# Notebook: an antibody Fv against the thioredoxin-like protein Clot

The target is the thioredoxin-like protein Clot from Kingdonia uniflora, and the binder is an antibody Fv made of a VH and a VL domain. The chemical problem is a mixed surface: acidic, basic, aromatic and greasy side chains sit close together, so a binder must match charge in one spot and shape in the next. Structures and effects alike are calculated from modelled interfaces; none of them has been measured at the bench.

Target sequence: MPLKIVDATLSTFDQVFEKFKSENKPKFILFLADKNPSTNLSWCPDCVDAEPVIYKKLEASSDDLELLRAYVGDRPTWRNPHHPWRVDSKFKLKGVPTLVRWENDTINGRLEDHEAHIESKIDALLNGN

Starting binder: VH: QVQLVESGGGLVKPGGSLRLSCVSSGFTFNTYYMSWVRQAPGGGLEWVANILYGDGATYYVDSVKGRFTSSRDNTKNSLFLQLNSLRAEDTGIYYCTRRRISSDNWGQGTLVTVSS VL: DVVLTQSPLSLPVILGQPASISCRSSQSVLSDSGSIELNWFQQRPGQSPRRLIYKVAYRVSGVPERFSGSGSGTDFTLEISRVEAEDVGIYYCMQNASDVWTFGQGTKVEIK

Backbone model:
């Protein structure tokens, strides 16, 4: 099955996330730094490094899964310690990239910025471990 | 397999110029942050320049600003460092590197000697 | 500019014994993305450098478990729990918290 990707920004996240939660398929959220329009590449080198690995693994999955890409904003927006997803009781986001598995109306697995590029950890997340 | 091969080093007098090249293979060059790092004889490592993926925005250590220019040719998988107005303190082995989150790839280096 | 100061600069060691290298940063090495960007590199004699530790404490794949990193604020440590002959070389801390990077002076580790 092709990978379904939906995108959200801070302003659209609540609406997109409610529809995302209603999908009856394996669901993942990837928190990313915003992309530079001229290069279409993130302001965060770690995101640039991790994205191709994550997409390769998700696309190779035999499951019909959905990915929500949640863009945290530009550098000034993300640097704010009161950033909505940093203070959010569900996400408590610490860094980008961050990849989470959403299951049973909660986060059931999480890869932080130092590990989201590691193939074996992505594989474990995909398998529900 | 990833390979990085530097070339273009040599002996040059103070005030002279050299152009270093780094040819890469085994990865998708245009999506990687590339760097130049040098090492003086008997000395430590010094970062020299970063060149970003995409449009190639560049950053330099203060001691080389205005004298060194880094560039990339994504169609030839090549990284370049133009060394102008060379000084004795620029002598060393120059490495190109591919940066990743957790690991790097390094070439074997090319020697630049600035001596009268 | 961020200055990284290593100590000691020369570290004679005995095989099988622990070794410890300190790195102090003149300022924060917290990146805009939210990670502390302090790394440890090893350069064996006649070889190009390689990274051992990234983001303070995470081992690069294939690096032996005897290497560990720790630290907080501006003070960081690399530890080798039991030194082996192949660990001879020069060790550098390095920061990449921004697009301008800095290496420490290096610590030469040699067998006594």
């Amino acid at each position: 099955m092709p990978l379904k990707i939906v995108d959200a920004t801070l302003s659209t996240f609540d609406q997109v996330f409610e529809k995302f939660k209603s999908e009856n398929k394996p669901k993942f959220i990837l928190f990313l730094a915003d992309k530079n329009p001229s290069t279409n590449l993130s302001w965060c080198p770690d995101c640039v490094d991790a994205e191709p690995v994550i997409y390769k693994k998700l696309e190779a999955s035999s499951d019909d899964l959905e990915l929500l890409r949640a863009y945290v904003g530009d550098r000034p927006t993300w640097r704010n310690p009161h950033h909505p997803w940093r203070v959010d009781s569900k996400f408590k986001l610490k860094g980008v990239p961050t990849l989470v598995r959403w299951e049973n109306d909660t986060i059931n697995g999480r890869l932080e910025d130092h590990e989201a590029h590691i193939e074996s950890k992505i594989d474990a997340l995909l398998n529900g471990n | 397999q990833v390979q990085l091969v530097e070339s273009g080093g040599g002996l040059v007098k103070p005030g002279g110029s050299l152009r270093l090249s780094c040819v890469s293979s085994g990865f998708t060059f245009n999506t990687y942050y590339m760097s130049w790092v040098r090492q003086a004889p008997g000395g430590g490592l010094e970062w020299v320049a970063n060149i970003l993926y995409g449009d190639g925005a560049t950053y330099y250590v203060d001691s080389v600003k205005g004298r060194f220019t880094s560039s990339r040719d994504n169609t030839k998988n090549s990284l370049f460092l133009q060394l102008n107005s060379l000084r004795a303190e620029d002598t060393g082995i120059y490495y190109c590197t591919r940066r990743r989150i957790s690991s790097d790839n390094w070439g074997q280096g090319t020697l630049v000697t600035v001596s009268s | 500019d961020v200055v990284l100061t290593q100590s000691p600069l020369s570290l004679p060691v005995i095989l099988g014994q622990p070794a410890s290298i300190s790195c102090r940063s003149s300022q924060s090495v917290l990146s805009d993305s939210g990670s502390i960007e302090l790394n440890w590199f090893q350069q064996r004699p006649g070889q190009s450098p390689r990274r051992l530790i990234y983001k303070v404490a995470y081992r690069v794949s294939g690096v032996p478990e005897r290497f560990s990193g720790s630290g907080s604020g501006t003070d960081f440590t690399l530890e080798i729990s039991r030194v082996e002959a192949e660990d001879v070389g020069i060790y550098y801390c390095m920061q990449n918290a921004s697009d301008v990077w800095t290496f420490g002076q290096g610590t030469k580790v040699e067998i006594k």

Residues are numbered sequentially along each chain. On the target, a helix carries Pro45, Asp46, Val48 and Asp49, a neighbouring loop offers Leu41 and Trp43, another helix presents Arg75, Trp78 and Arg79, and a further loop holds His114 and His117. In the starting model, VH covers the first helix and Leu41, while VL reaches the arginines and His114. Each step below is compared with the current lead, the best design so far.

## Step 1: VH Arg100Thr

Predicted affinity for the Arg100Thr variant goes up. VH Arg100, in CDR-H3, forms a salt bridge with target Asp49; Thr100 is shorter and uncharged, and has only marginal contact with that aspartate. The lost ion pair does not explain the gain. Perhaps holding a long, charged side chain in place costs more than the pair returns. Arg100Thr is carried forward as the current lead.

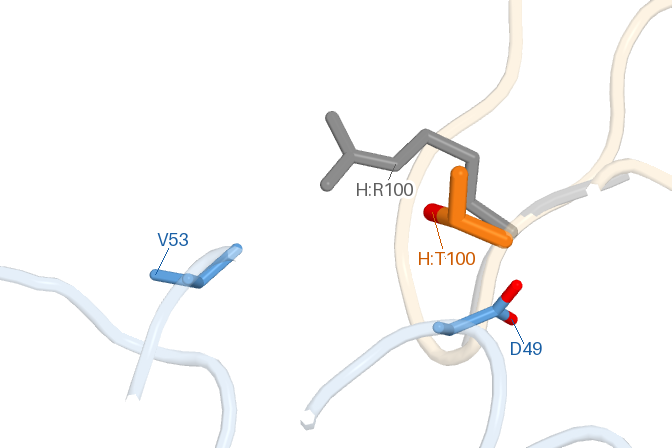
Close-up of VH Arg100Thr, old side chain gray, new one orange, with target residues Asp49 and Val53 in blue. Here and below, any dashes link polar atoms that lie close in one sampled model; only those that persist from model to model count as bonds in the text.

## Step 2: VH Tyr53Leu

Should Tyr53Leu be made, recognition of the target is expected to deteriorate. VH Tyr53, in CDR-H2, lies against target Leu41, Pro45 and Val48, and its side chain hydrogen-bonds to the backbone of Ser42. Leu53 keeps only the Leu41 contact. Leucine has no hydroxyl with which to replace the hydrogen bond, a likely part of the loss. A salt bridge from VL Asp32 to target Arg79 also disappears, while VL Ser33 gains contact with Cys44. The lead is unchanged.

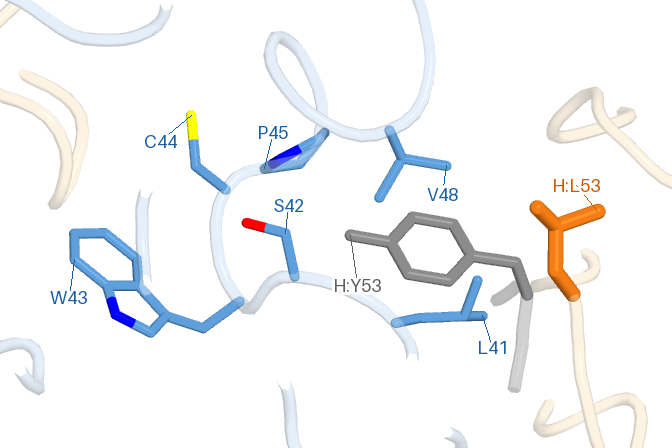
Close-up of VH Tyr53Leu with target residues Leu41, Ser42, Trp43, Cys44, Pro45 and Val48.

## Step 3: VH Gly54Leu/Thr100His

The Gly54Leu/Thr100His double mutation is predicted to spare affinity for the target, leaving it about the same. In CDR-H2, Gly54 only grazes target Thr39 and Leu41, whereas Leu54 rests on Leu41 and Trp43. In CDR-H3, His100 makes fuller contact with Asp49 than Thr100 does. VH Arg99 also reaches Pro45 and pairs with Asp46. These added contacts bring no net gain, and the model does not show what offsets them. The pair is not adopted.

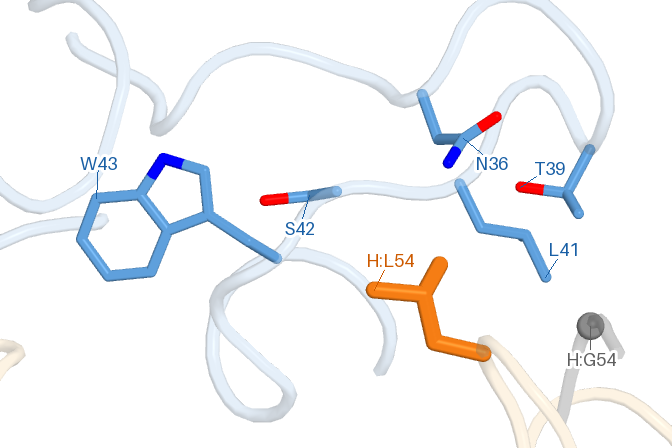
Close-up of VH Gly54Leu, from the Gly54Leu/Thr100His pair, with target residues Asn36, Thr39, Leu41, Ser42 and Trp43.

## Step 4: VL Ser33Lys

A change is made to the binder: Ser33Lys. The predicted outcome for binding is a steep decline. VL Ser33, in CDR-L1, offers a backbone hydrogen bond to target Trp78. Lys33 keeps it and adds salt bridges with Asp46 and Asp113, plus contact with Trp43, Cys44 and Asp46. On paper this is a richer interface, so the contacts do not explain the result; the larger side chain may simply be costly to accommodate here. Ser33 stays.

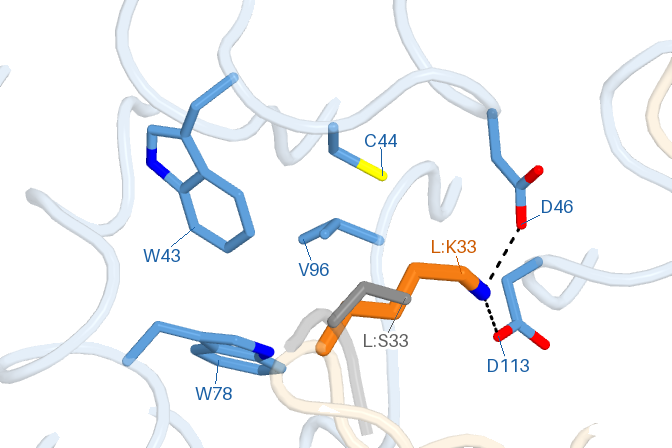
Close-up of VL Ser33Lys with target residues Trp43, Cys44, Asp46, Trp78, Val96 and Asp113.

## Step 5: VL Asp32Gln

Predicted affinity for the Asp32Gln variant goes down sharply. VL Asp32, in CDR-L1, forms salt bridges with target Arg75 and Arg79 and lies against Arg75. Gln32 still touches Arg75 and hydrogen-bonds to it, but both salt bridges are gone. Glutamine is neutral, so the likely reason is the loss of a negative charge facing two positive ones. The lead keeps Asp32.

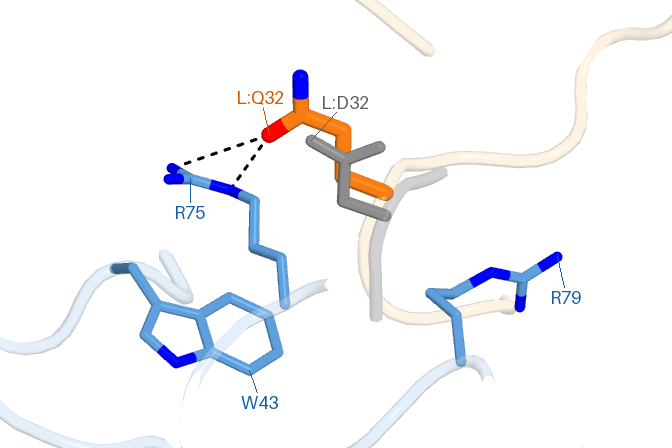
Close-up of VL Asp32Gln with target residues Trp43, Arg75 and Arg79.

## Step 6: VL Tyr58Arg

Should Tyr58Arg be made, recognition of the target is expected to deteriorate badly. VL Tyr58, in CDR-L2, rests against target His114. With Arg58 the model no longer settles on a trustworthy binding arrangement, so no new contacts can be read. Swapping an aromatic ring for a flexible, charged chain probably removes a good partner for the histidine. Tyr58 is retained.

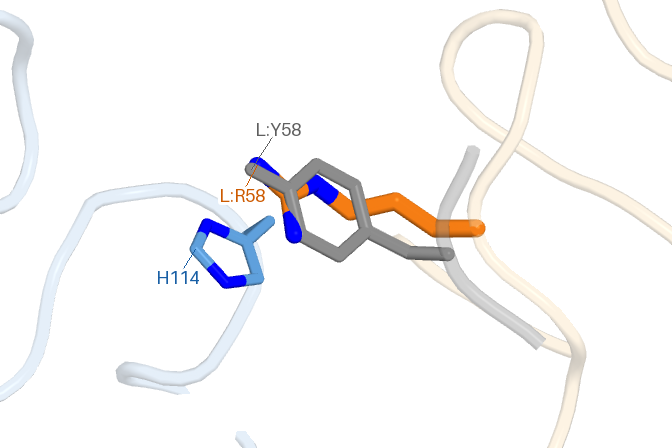
Close-up of VL Tyr58Arg with target residue His114.

## Step 7: VL Tyr54Leu/Tyr58Phe

The Tyr54Leu/Tyr58Phe double mutation is predicted to compromise affinity for the target severely. VL Tyr54, a framework residue, touches target His114 and hydrogen-bonds to its backbone; Tyr58 sits against the same histidine. Again the model finds no reliable placement. Both changes remove a hydroxyl, and Leu54 also removes a ring, so lost polarity may contribute, but the two effects cannot be separated. Neither change is kept.

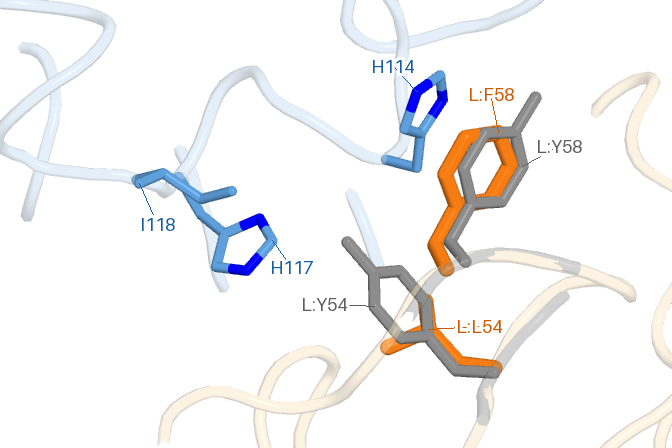
Close-up of VL Tyr54Leu/Tyr58Phe with target residues His114, His117 and Ile118.

## Step 8: VH Ile101Lys

A change is made to the binder: Ile101Lys. The predicted outcome for binding is a severe decline. VH Ile101, in CDR-H3, nestles against target Asp46, Asp49 and His117, and its backbone hydrogen-bonds to Asp49. Lys101 might be expected to suit the two aspartates, yet the predicted complex loses its definition. One plausible reason is that a charged chain fits poorly where a compact greasy one sat. Ile101 remains.

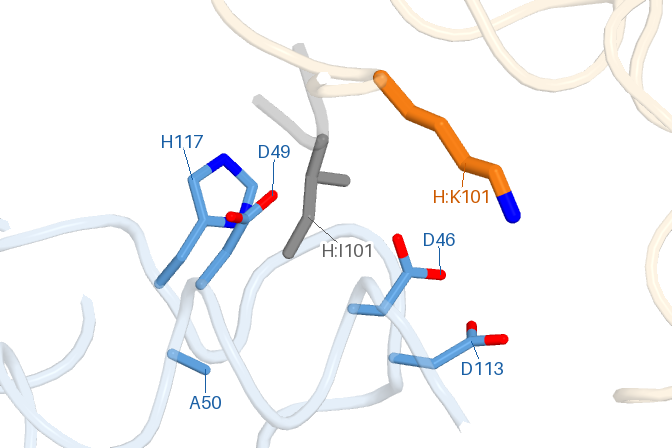
Close-up of VH Ile101Lys with target residues Asp46, Asp49, Ala50, Asp113 and His117.

## Step 9: VH Ile101Trp

Predicted affinity for the Ile101Trp variant goes down, again by a large margin. The starting contacts are those of the previous step: Asp46, Asp49 and His117 on the target. Trp101 is greasy like isoleucine but much larger, and the model again cannot place the binder with confidence. Size is the probable obstacle. The lead is unchanged.

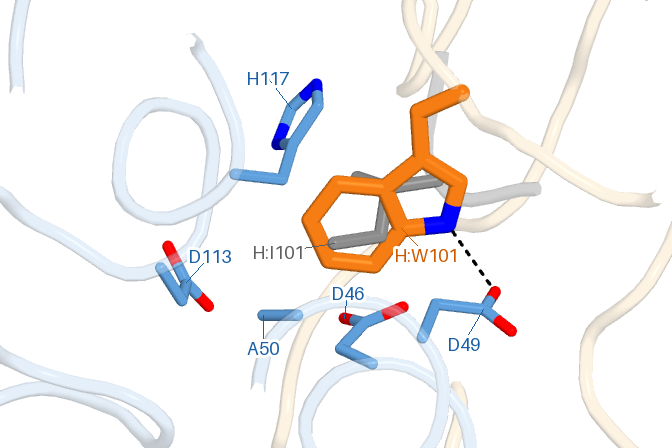
Close-up of VH Ile101Trp with target residues Asp46, Asp49, Ala50, Asp113 and His117.

## Step 10: VH Ser102Thr

Should Ser102Thr be made, recognition of the target is expected to deteriorate markedly. VH Ser102, in CDR-H3, hydrogen-bonds to target His117. Thr102 touches the histidine but no longer makes that bond. Threonine still has a hydroxyl, so its additional methyl group may be what disturbs the arrangement. Ser102 stays.

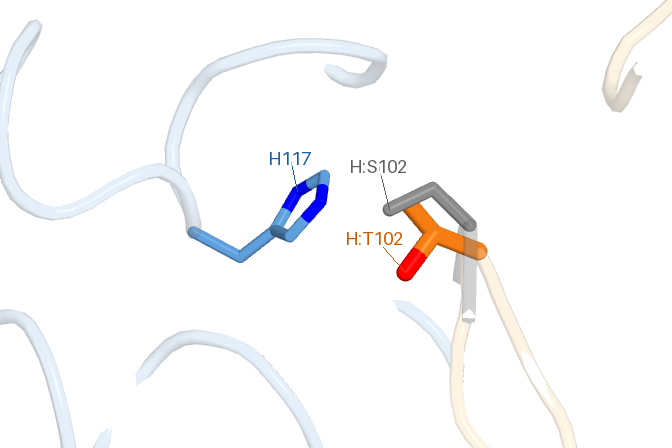
Close-up of VH Ser102Thr with target residue His117.

## Step 11: VH Tyr33Arg/Arg99Gly

The Tyr33Arg/Arg99Gly double mutation is predicted to compromise affinity for the target. VH Tyr33, in CDR-H1, lies against target Pro45; Arg33 leaves the proline and forms a salt bridge with Asp49 instead. In CDR-H3, Arg99 has only slight contact with Asp49, and Gly99 has none. Elsewhere, VH Tyr53 reaches Pro52 and VL Ser33 reaches Cys44. The new ion pair evidently does not compensate, though the blame cannot be divided between the two changes. Neither is adopted.

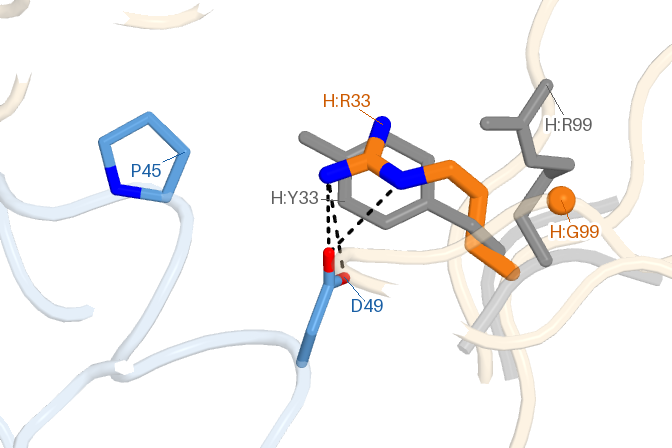
Close-up of VH Tyr33Arg/Arg99Gly, the old binder laid onto the new pose, with target residues Pro45 and Asp49.

## Step 12: VH Tyr53His

A change is made to the binder: Tyr53His. The predicted outcome for binding is a decline. His53 keeps the contact with target Leu41 and the hydrogen bond to the backbone of Ser42, but gives up Pro45 and Val48. VH Arg99 gains a salt bridge with Asp46, and VL Asp32 touches Arg79. The smaller, more polar ring probably covers the greasy patch less well than tyrosine. Tyr53 is kept.

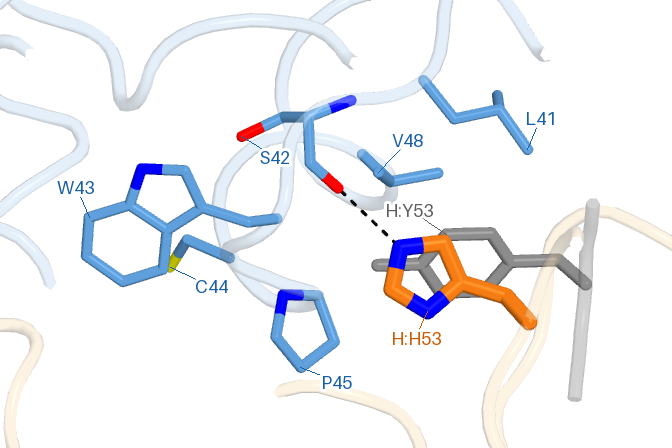
Close-up of VH Tyr53His with target residues Leu41, Ser42, Trp43, Cys44, Pro45 and Val48.

## Step 13: VH Tyr53Trp

Predicted affinity for the Tyr53Trp variant goes down steeply. Trp53 holds on to target Leu41 and Val48 but loses Pro45 and the hydrogen bond to the backbone of Ser42. VH Ser102 gains contact with His117. Tryptophan is bulkier and lacks tyrosine's hydroxyl, so extra aromatic surface alone seems not to be enough. The lead is unchanged.

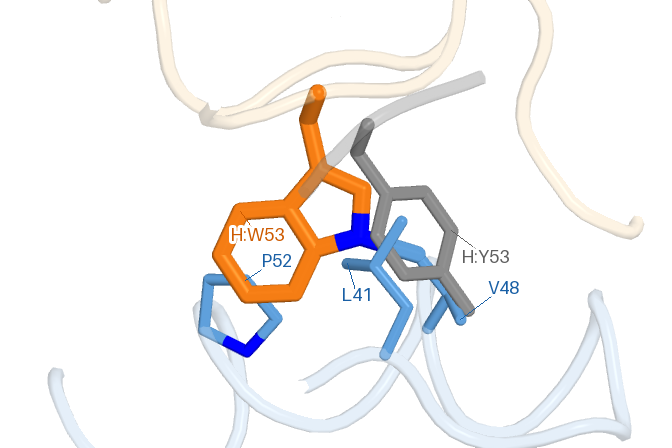
Close-up of VH Tyr53Trp, the old binder laid onto the new pose, with target residues Leu41, Val48 and Pro52.

## Step 14: VH Arg99His/VL Ile36Thr

Should Arg99His/Ile36Thr be made, recognition of the target is expected to improve. VH His99, in CDR-H3, loses the slight contact Arg99 had with target Asp49. VL position 36, in CDR-L1, touches nothing on the target before or after. The one gain is VL Tyr54 against His117. The contacts do not explain the size of the benefit or which mutation supplies it. Both join Arg100Thr in the current lead.

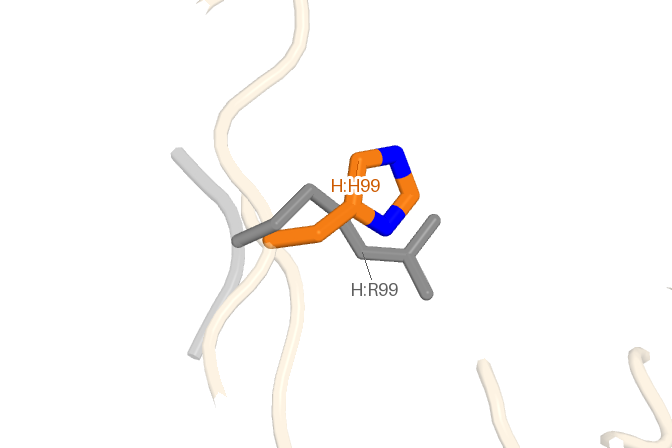
Close-up of VH Arg99His, where no target residue is close enough to be drawn.

## Step 15: VH Ile101Val/VL Ser33Tyr

The Ile101Val/Ser33Tyr double mutation is predicted to compromise affinity for the target. VH Val101 preserves every contact of Ile101. VL Tyr33 keeps the backbone hydrogen bond to target Trp78 and adds contact with Trp43, Cys44 and Pro45. VL Ser35 gains a hydrogen bond to Asp113, while Asp32 no longer rests on Arg75. That last loss may matter, but the two changes are not separated. Neither enters the lead.

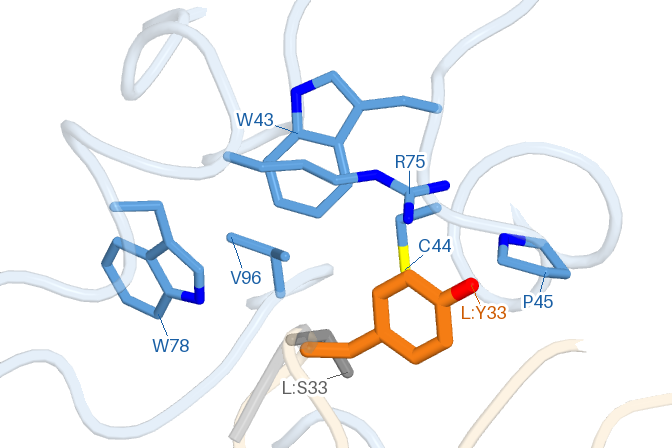
Close-up of VL Ser33Tyr, from the Ile101Val/Ser33Tyr pair, with target residues Trp43, Cys44, Pro45, Arg75, Trp78 and Val96.

## Step 16: VH Met34Leu

A change is made to the binder: Met34Leu. The predicted outcome for binding is an improvement. VH position 34, in CDR-H1, does not touch the target with either side chain, so any effect must be indirect. Nearby, VH Tyr32 now meets target Pro45 and Val48, and its backbone hydrogen-bonds to Asp49. Tyr53 gives up Pro45, Val48 and its bond to the backbone of Ser42, retaining Leu41. The work appears to pass from one tyrosine to another. Met34Leu is carried forward.

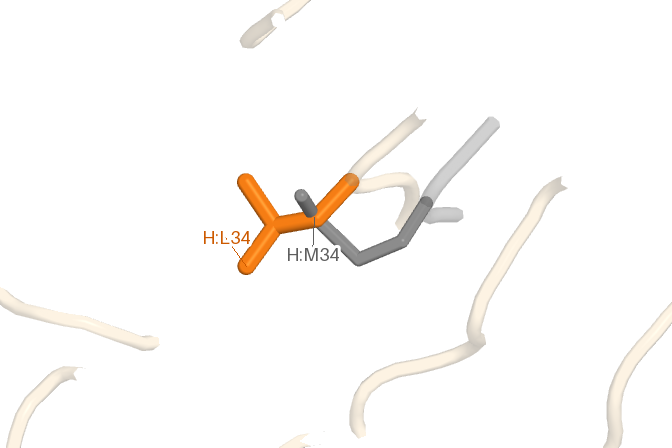
Close-up of VH Met34Leu, where no target residue is close enough to be drawn.

## Step 17: VH Ile101His/VL Lys55Arg

Predicted affinity for the Ile101His/Lys55Arg variant goes down drastically. In the current lead, VH Ile101 lies against target Asp46 and His117, while VL Lys55, in CDR-L2, pairs with Asp46 and touches His114. The model loses a dependable pose. Arg55 keeps the positive charge, so the polar His101 is the likelier culprit, though this pair cannot prove it. The lead stands.

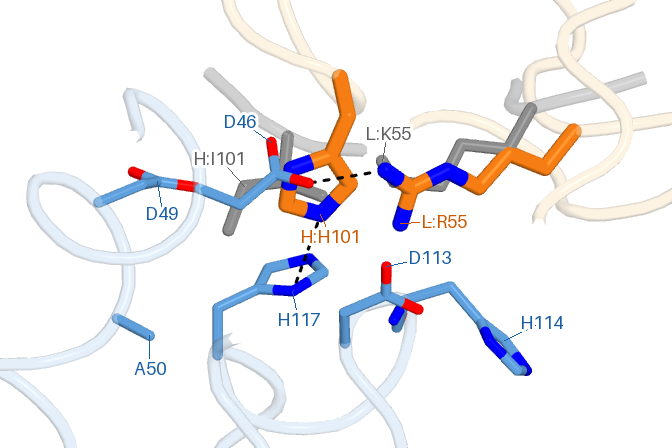
Close-up of VH Ile101His/VL Lys55Arg with target residues Asp46, Asp49, Ala50, Asp113, His114 and His117.

## The final design

The best design is the lead from step 16, carrying VH Met34Leu, Arg99His and Arg100Thr with VL Ile36Thr. It is predicted to bind far better than the starting binder, with a confidently modelled interface.

Final binder: VH: QVQLVESGGGLVKPGGSLRLSCVSSGFTFNTYYLSWVRQAPGGGLEWVANILYGDGATYYVDSVKGRFTSSRDNTKNSLFLQLNSLRAEDTGIYYCTRHTISSDNWGQGTLVTVSS VL: DVVLTQSPLSLPVILGQPASISCRSSQSVLSDSGSTELNWFQQRPGQSPRRLIYKVAYRVSGVPERFSGSGSGTDFTLEISRVEAEDVGIYYCMQNASDVWTFGQGTKVEIK

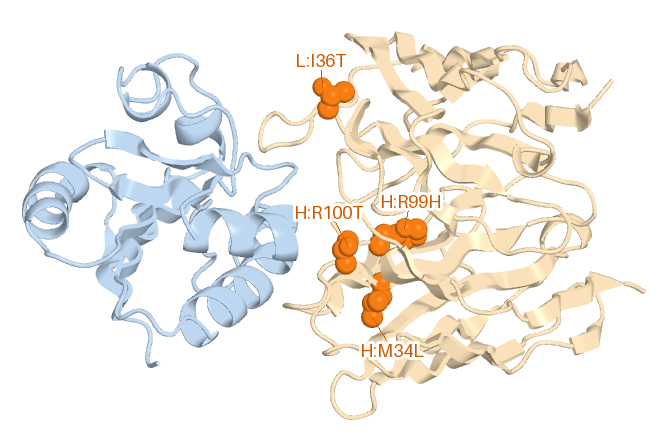
The whole final complex, target pale blue and binder pale orange, with the side chains that differ from the start as orange spheres.

## What this target wants from a binder

The predictions favor a compact greasy residue at VH 101, beside target Asp46 and His117: lysine and tryptophan each fail there alone, histidine fails in a pair, and valine remains unresolved. They favor serine at VH 102, facing His117, and tyrosine at VH 53, over Leu41; leucine, histidine and tryptophan all do worse. VH Tyr33 on Pro45 also looks worth keeping, though it was changed only alongside Arg99.

On VL, the predictions favor a negative charge at position 32 for Arg75, a small residue at 33 and tyrosines at 54 and 58 around His114. The evidence for 54 comes only from a pair. Lys55 suits Asp46, but was never tested alone.

The main thing to avoid is counting contacts as if they were affinity. Added salt bridges accompany losses at VL 33 and VH 33, while removing one at VH 100 helps. Residues that hardly touch the target, or do not touch it at all, can still matter, as VH Met34Leu suggests.